Q: The target is an HMA domain-containing protein.

Target sequence: MTKKLTFKTNIKCNGCIATVTPFFQKNESIKKWSVDLESPDRVLTVELEGGKASEVENLIKEAGYVSEPIG

Starting minibinder sequence: SNNNAAEDRRMAEIAAITAELHLRLLRQGEFEGLNPEDLQKEINLLRRLIRFLRRTGMGRSRTGAELVETLKAIEKILEAKKAAQ

In silico complex, binder last:
């Protein structure tokens, strides 16, 4: 069962996305993800299978960025 | 323990992907527009990955060389922005 989660982030640029990318790529629960760089909150959307929002937050923190779940 | 070995394998893969992506973005000029705070975050990550590669015997690898090249370039960009403030 795939969940769609959204997060407010401080991911502001393509370089920032590249920093997060390998951390997300090495997590099997993350099926799709994107960052809306045009939004004021830099909204990250993640499609998870079998994971929790806290795992996404931990990956973002490990990469050096900050997130908050929206909802 | 086996947690350390699995984590080292994970970090090696992250370092390799980071090296490729960051070098490509550097060549595209994508770091030139970042503010100093974001440039510092990139520097901190690159230093952490380089230290990991050195500790695990891969410091002189192609991945290590690519990370060092990218780190030096981003440090120059940051220093130029600080001088302009």
């Amino acid at each position: 069962m795939t969940k769609k989660l959204t997060f407010k982030t401080n991911i502001k640029c393509n370089g920032c996305i590249a920093t997060v990318t390998p951390f997300f790529q090495k997590n099997e629960s993350i099926k799709k993800w994107s960052v809306d760089l045009e939004s004021p909150d830099r909204v990250l959307t993640v499609e998870l299978e079998g994971g929790k929002a806290s795992e996404v937050e931990n990956l973002i923190k490990e990469a050096g960025y900050v997130s908050e779940p929206i909802g | 323990s086996n947690n350390n070995a699995a984590e080292d394998r994970r970090m090696a893969e992250i370092a390799a992907i980071t090296a490729e992506l960051h070098l490509r973005l550097l060549r595209q000029g994508e770091f030139e527009g970042l503010n100093p705070e974001d440039l510092q975050k990139e520097i901190n990550l690159l230093r952490r990955l380089i230290r990991f590669l050195r500790r695990t015997g891969m410091g002189r690898s192609r991945t290590g060389a690519e990370l060092v090249e990218t780190l030096k370039a981003i440090e120059k960009i940051l220093e130029a922005k600080k001088a302009a403030q």

A: Every structure and binding outcome discussed here is computed, not measured.

Q: What does D38H, in the binder's second helix, do?

A: The mutant is predicted to bind more weakly than the starting design, which remains the parent. D38 only grazes the target's K12 and C16, and the histidine version cannot be placed reliably. Losing a negative charge near that lysine may be the cost.

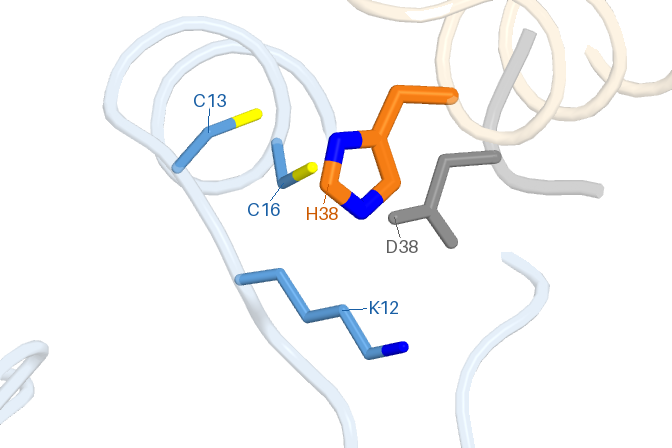
D38H beside target K12, C13 and C16, with the old side chain gray, the new one orange and target residues blue. The close-ups each come from a single predicted structure, whose polar contacts are dashed; the text goes by what most predictions agree on, which may be fewer bonds.

Q: And L34D, in the binder's loop?

A: It is predicted to bind more tightly and becomes the parent. Leucine and aspartate both rest against the target's C13, so the contacts alone do not explain the gain.

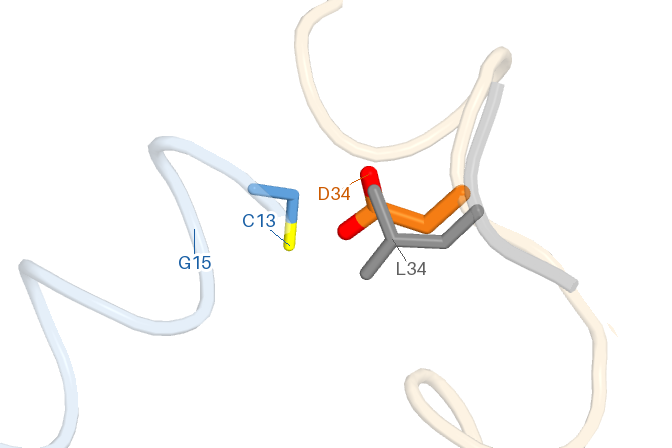
L34D with target C13 and G15.

Q: What about H22F, in the first helix?

A: Much weaker binding is predicted, so histidine stays. The binder's H22 lies against target A18 and T19 and hydrogen-bonds to T19, whereas the mutant has no dependable pose. Phenylalanine keeps a flat ring but cannot make that bond, which suggests the polar contact matters.

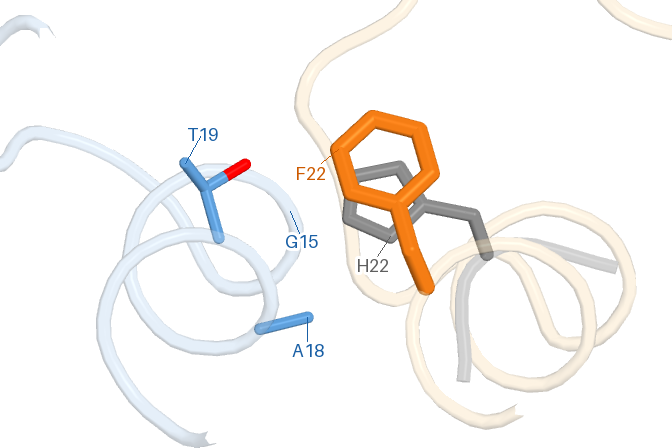
H22F laid onto the parent's pose, with target G15, A18 and T19.

Q: How does I14W, in the same helix, fare?

A: This mutant is predicted to bind far more weakly. The binder's I14 nestles against P22, F23 and K26 on a target helix. With tryptophan no convincing complex emerges, probably because its double ring is too bulky for that space.

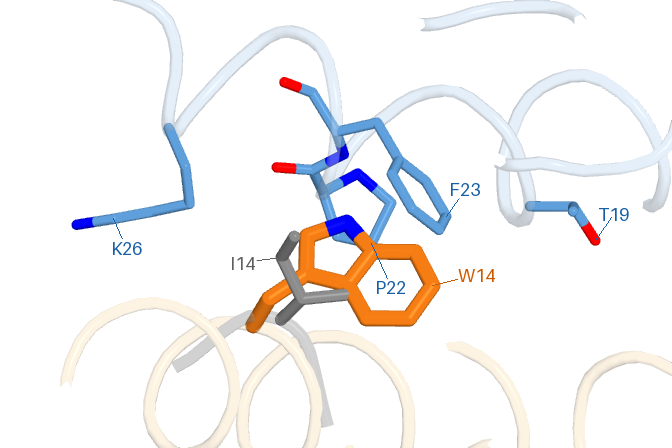
I14W laid onto the parent's pose, with target T19, P22, F23 and K26.

Q: And L21R, two turns along?

A: The prediction is much weaker binding. The binder's L21 covers target T21 and P22, while the arginine mutant's placement is uncertain. A long, charged side chain is likely a poor partner for proline's nonpolar ring.

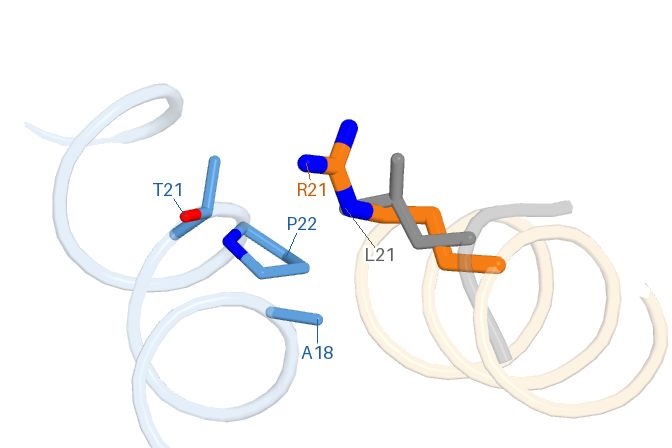
L21R with target A18, T21 and P22.

Q: Back in the loop, what does N35D do?

A: It is predicted to bind more tightly, so the parent now carries L34D and N35D. Asparagine only brushes the target's K12, but aspartate forms a salt bridge with it. The binder's D38 also gains a bridge to K12, while its E42 loses a hydrogen bond to target Y65. Since the edit adds charge with little change of shape, attraction to the lysine is the likely benefit.

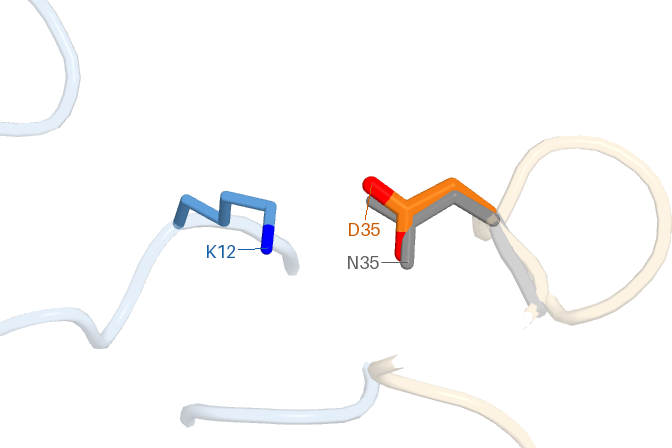
N35D with target K12.

Q: What happens with I14V, in the first helix?

A: The mutant is expected to bind more weakly, and isoleucine is kept. Both side chains meet target P22 and F23, but in the mutant the binder's L21 loses contact with target A18. Valine is one carbon smaller and may fill the site less well. Together with tryptophan, it suggests a narrow preference in size.

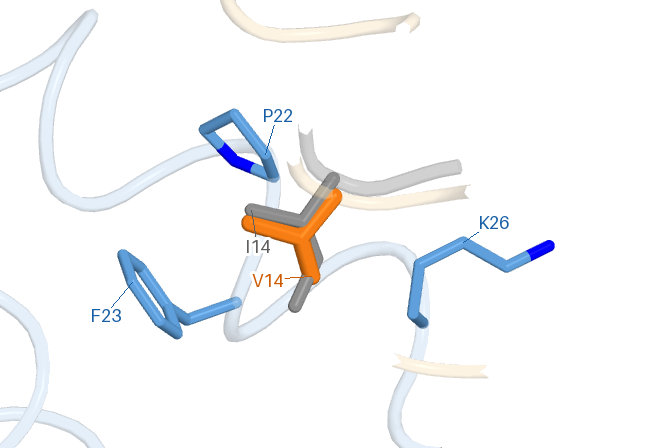
I14V with target P22, F23 and K26.

Q: And E30P, in the loop?

A: Predicted binding is far weaker. The binder's E30 makes only glancing contact with target N14, yet the mutant has no reliable pose. That contact explains little, though proline may restrict the backbone in a way the loop cannot accommodate.

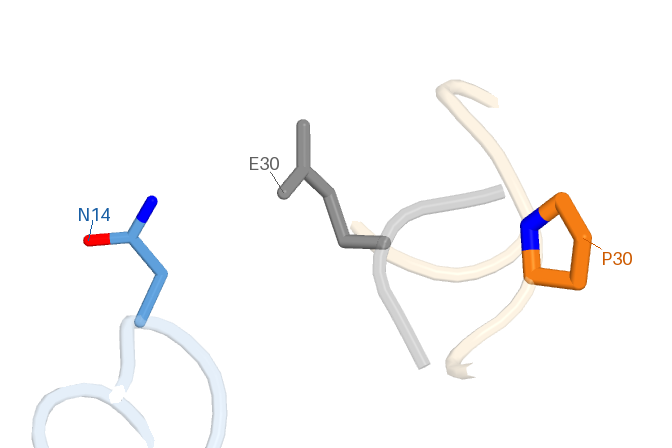
E30P laid onto the parent's pose, with target N14.

Q: What about R10V, early in the first helix?

A: It is predicted to bind much more weakly. The binder's R10 forms a salt bridge with target E62, and with valine the complex is poorly defined. Valine has neither the reach nor the charge for that pairing, a plausible reason for the loss.

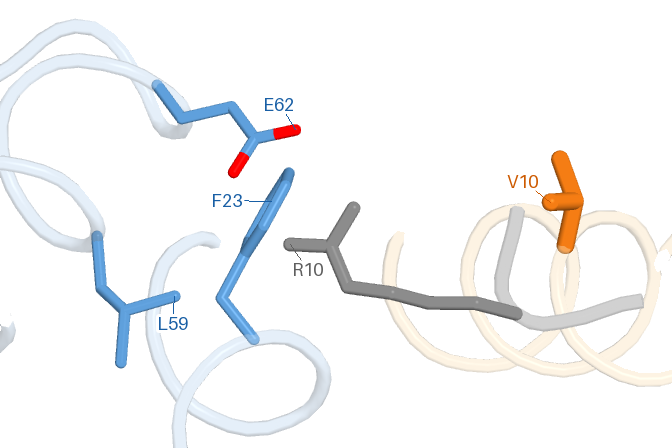
R10V laid onto the parent's pose, with target F23, L59 and E62.

Q: How does E42K, in the second helix, compare with the parent?

A: Far weaker binding is expected. The binder's E42 sits against target G15, and no trustworthy arrangement appears with lysine. A positive charge may be unwelcome so close to the target's surface, in the region that also holds its K12.

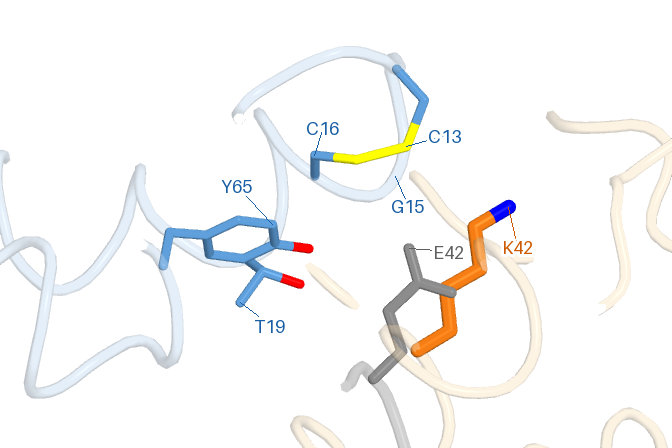
E42K laid onto the parent's pose, with target C13, G15, C16, T19 and Y65.

Q: And E42M, at the same position?

A: This mutant is predicted to bind much more tightly, and E42M joins the two loop edits in the parent. Methionine keeps the contact with target G15 and adds C16, although the binder's L45 loses touch with target T19. A flexible, nonpolar chain probably suits this glycine and cysteine surface better than either charge, since charged groups are costly to shield from water.

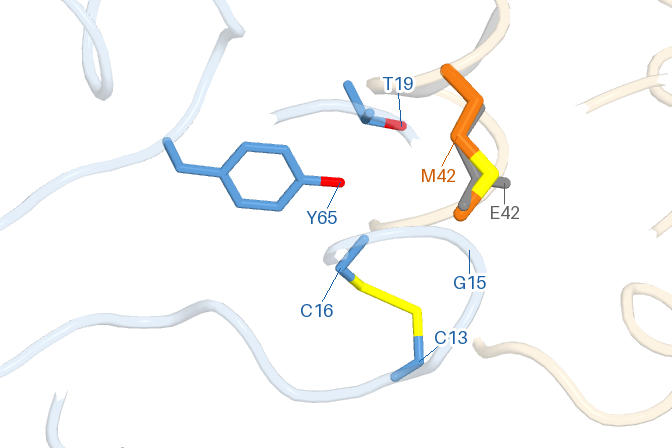
E42M with target C13, G15, C16, T19 and Y65.

Q: What does I17M, in the first helix, change?

A: Predicted binding is about the same, so the parent keeps isoleucine. Both residues lean on target P22, with methionine touching Q25 in place of K26. The exchange appears to be an even one.

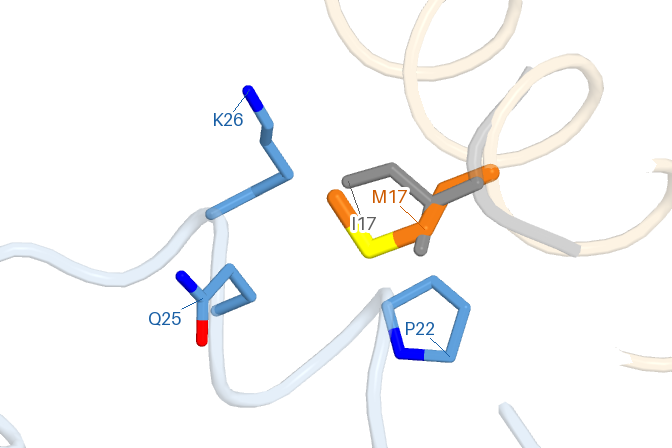
I17M with target P22, Q25 and K26.

Q: And next door, T18W?

A: It is predicted to bind far more weakly. The binder's T18 scarcely reaches target P22, whereas tryptophan presses on target T19 and P22. The binder's H22 gains a hydrogen bond to the backbone of target G15, but its I17 loses target K26 and its L21 loses target P22. The large ring seems to make its own contacts at the expense of its neighbours' fit.

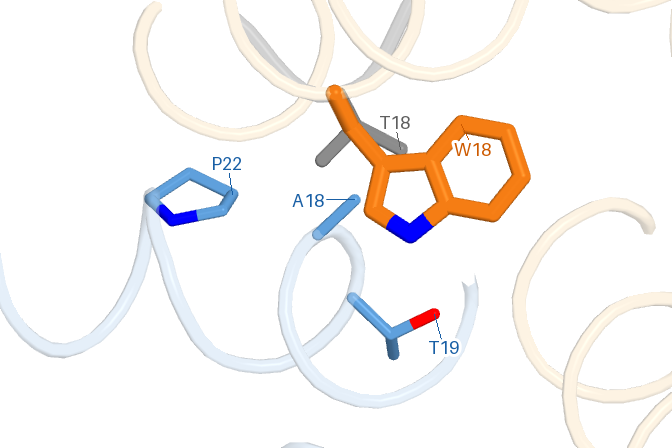
T18W with target A18, T19 and P22.

Q: How about E13M, also in the first helix?

A: Much weaker binding is predicted. The binder's E13 lies along target K26 and forms a salt bridge with it, while methionine finds no consistent contact. The negative charge is probably what holds this side chain against the target.

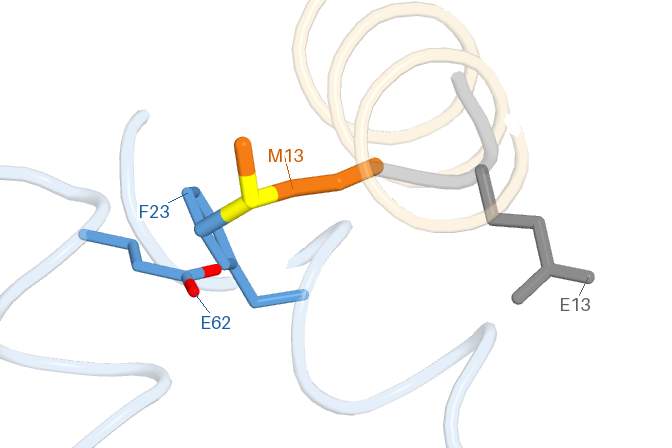
E13M with the parent laid onto the mutant's pose, showing target F23 and E62.

Q: What does D35I do in the loop?

A: The mutant is expected to bind far more weakly. Isoleucine cannot replace the salt bridge from binder D35 to target K12, and no clear pose results. With aspartate also favored over asparagine, this points to a preference for negative charge here.

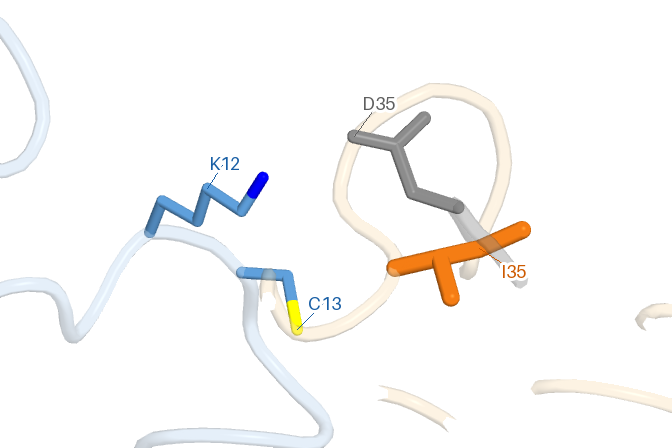
D35I laid onto the parent's pose, with target K12 and C13.

Q: And M42Q, in the second helix?

A: It is predicted to bind more weakly, so methionine stays. The binder's M42 fits against target G15 and C16, whereas glutamine only skims those residues, T19 and Y65. The two side chains are similar in length, so methionine's advantage likely lies in its nonpolar character.

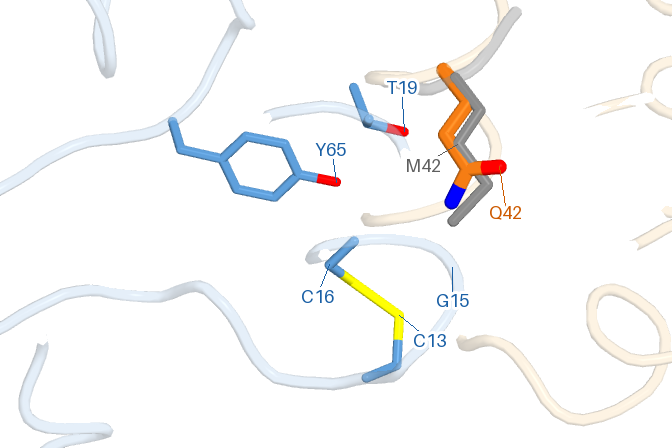
M42Q with target C13, G15, C16, T19 and Y65.

Q: What about L21Y, in the first helix?

A: The prediction is far weaker binding. Tyrosine retains leucine's contacts with target A18, T21 and P22 and even adds a hydrogen bond to Q25, so the contacts do not account for the result. Taken with arginine, it hints that this site prefers a compact, nonpolar side chain.

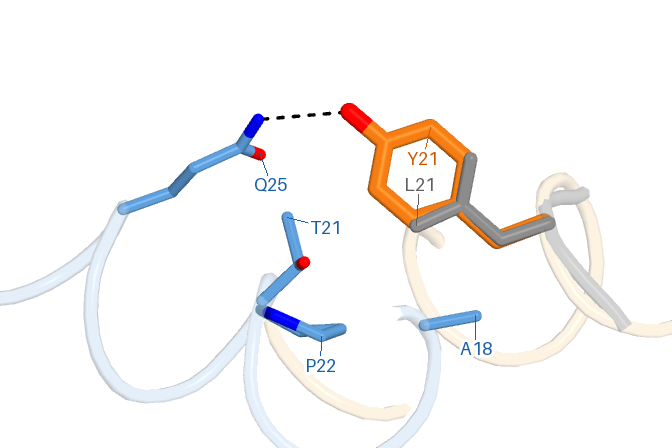
L21Y with target A18, T21, P22 and Q25.

Q: Which design comes out best overall?

A: The one carrying L34D, N35D and E42M. Its interface is modelled with confidence, and it is predicted to bind much more tightly than the starting design.

Final sequence: SNNNAAEDRRMAEIAAITAELHLRLLRQGEFEGDDPEDLQKMINLLRRLIRFLRRTGMGRSRTGAELVETLKAIEKILEAKKAAQ

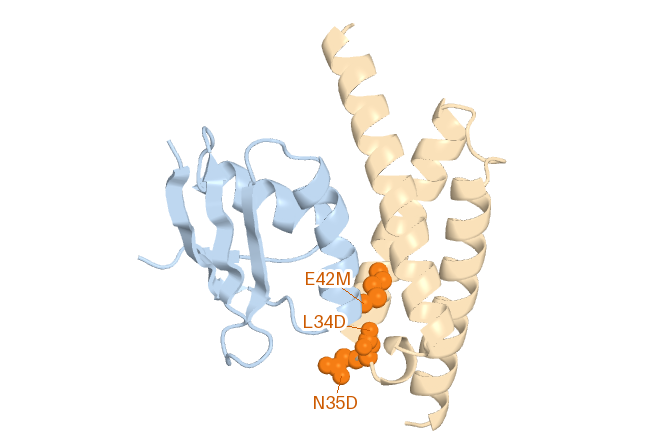
The whole final complex, with the target pale blue, the binder pale orange and the side chains that differ from the start as orange spheres.

Q: So what does this target want from a binder?

A: The predictions favor medium-sized nonpolar side chains along the binder's first helix, facing the target helix around P22 and F23. That means isoleucine at 14, leucine at 21, and either isoleucine or methionine at 17. Polar partners flank this strip: binder R10 pairs with target E62, binder E13 with target K26, and binder H22 hydrogen-bonds to target T19.

Near the target's K12 and C13, they favor aspartates at binder positions 34, 35 and 38, the latter two bridging to the lysine. Methionine is the preferred residue of those tried at binder position 42, over target G15 and C16. The binder's K41, L45 and R48 also meet target Y65, F23 and the E62 backbone respectively, though no edit tests them.

The predictions disfavor removing the salt bridges or the histidine's hydrogen bond, placing larger side chains at binder positions 14, 18 or 21, shrinking 14, putting a charged or polar residue at 42, and introducing proline at 30. They also show that extra contacts need not mean tighter predicted binding, as T18W and L21Y illustrate.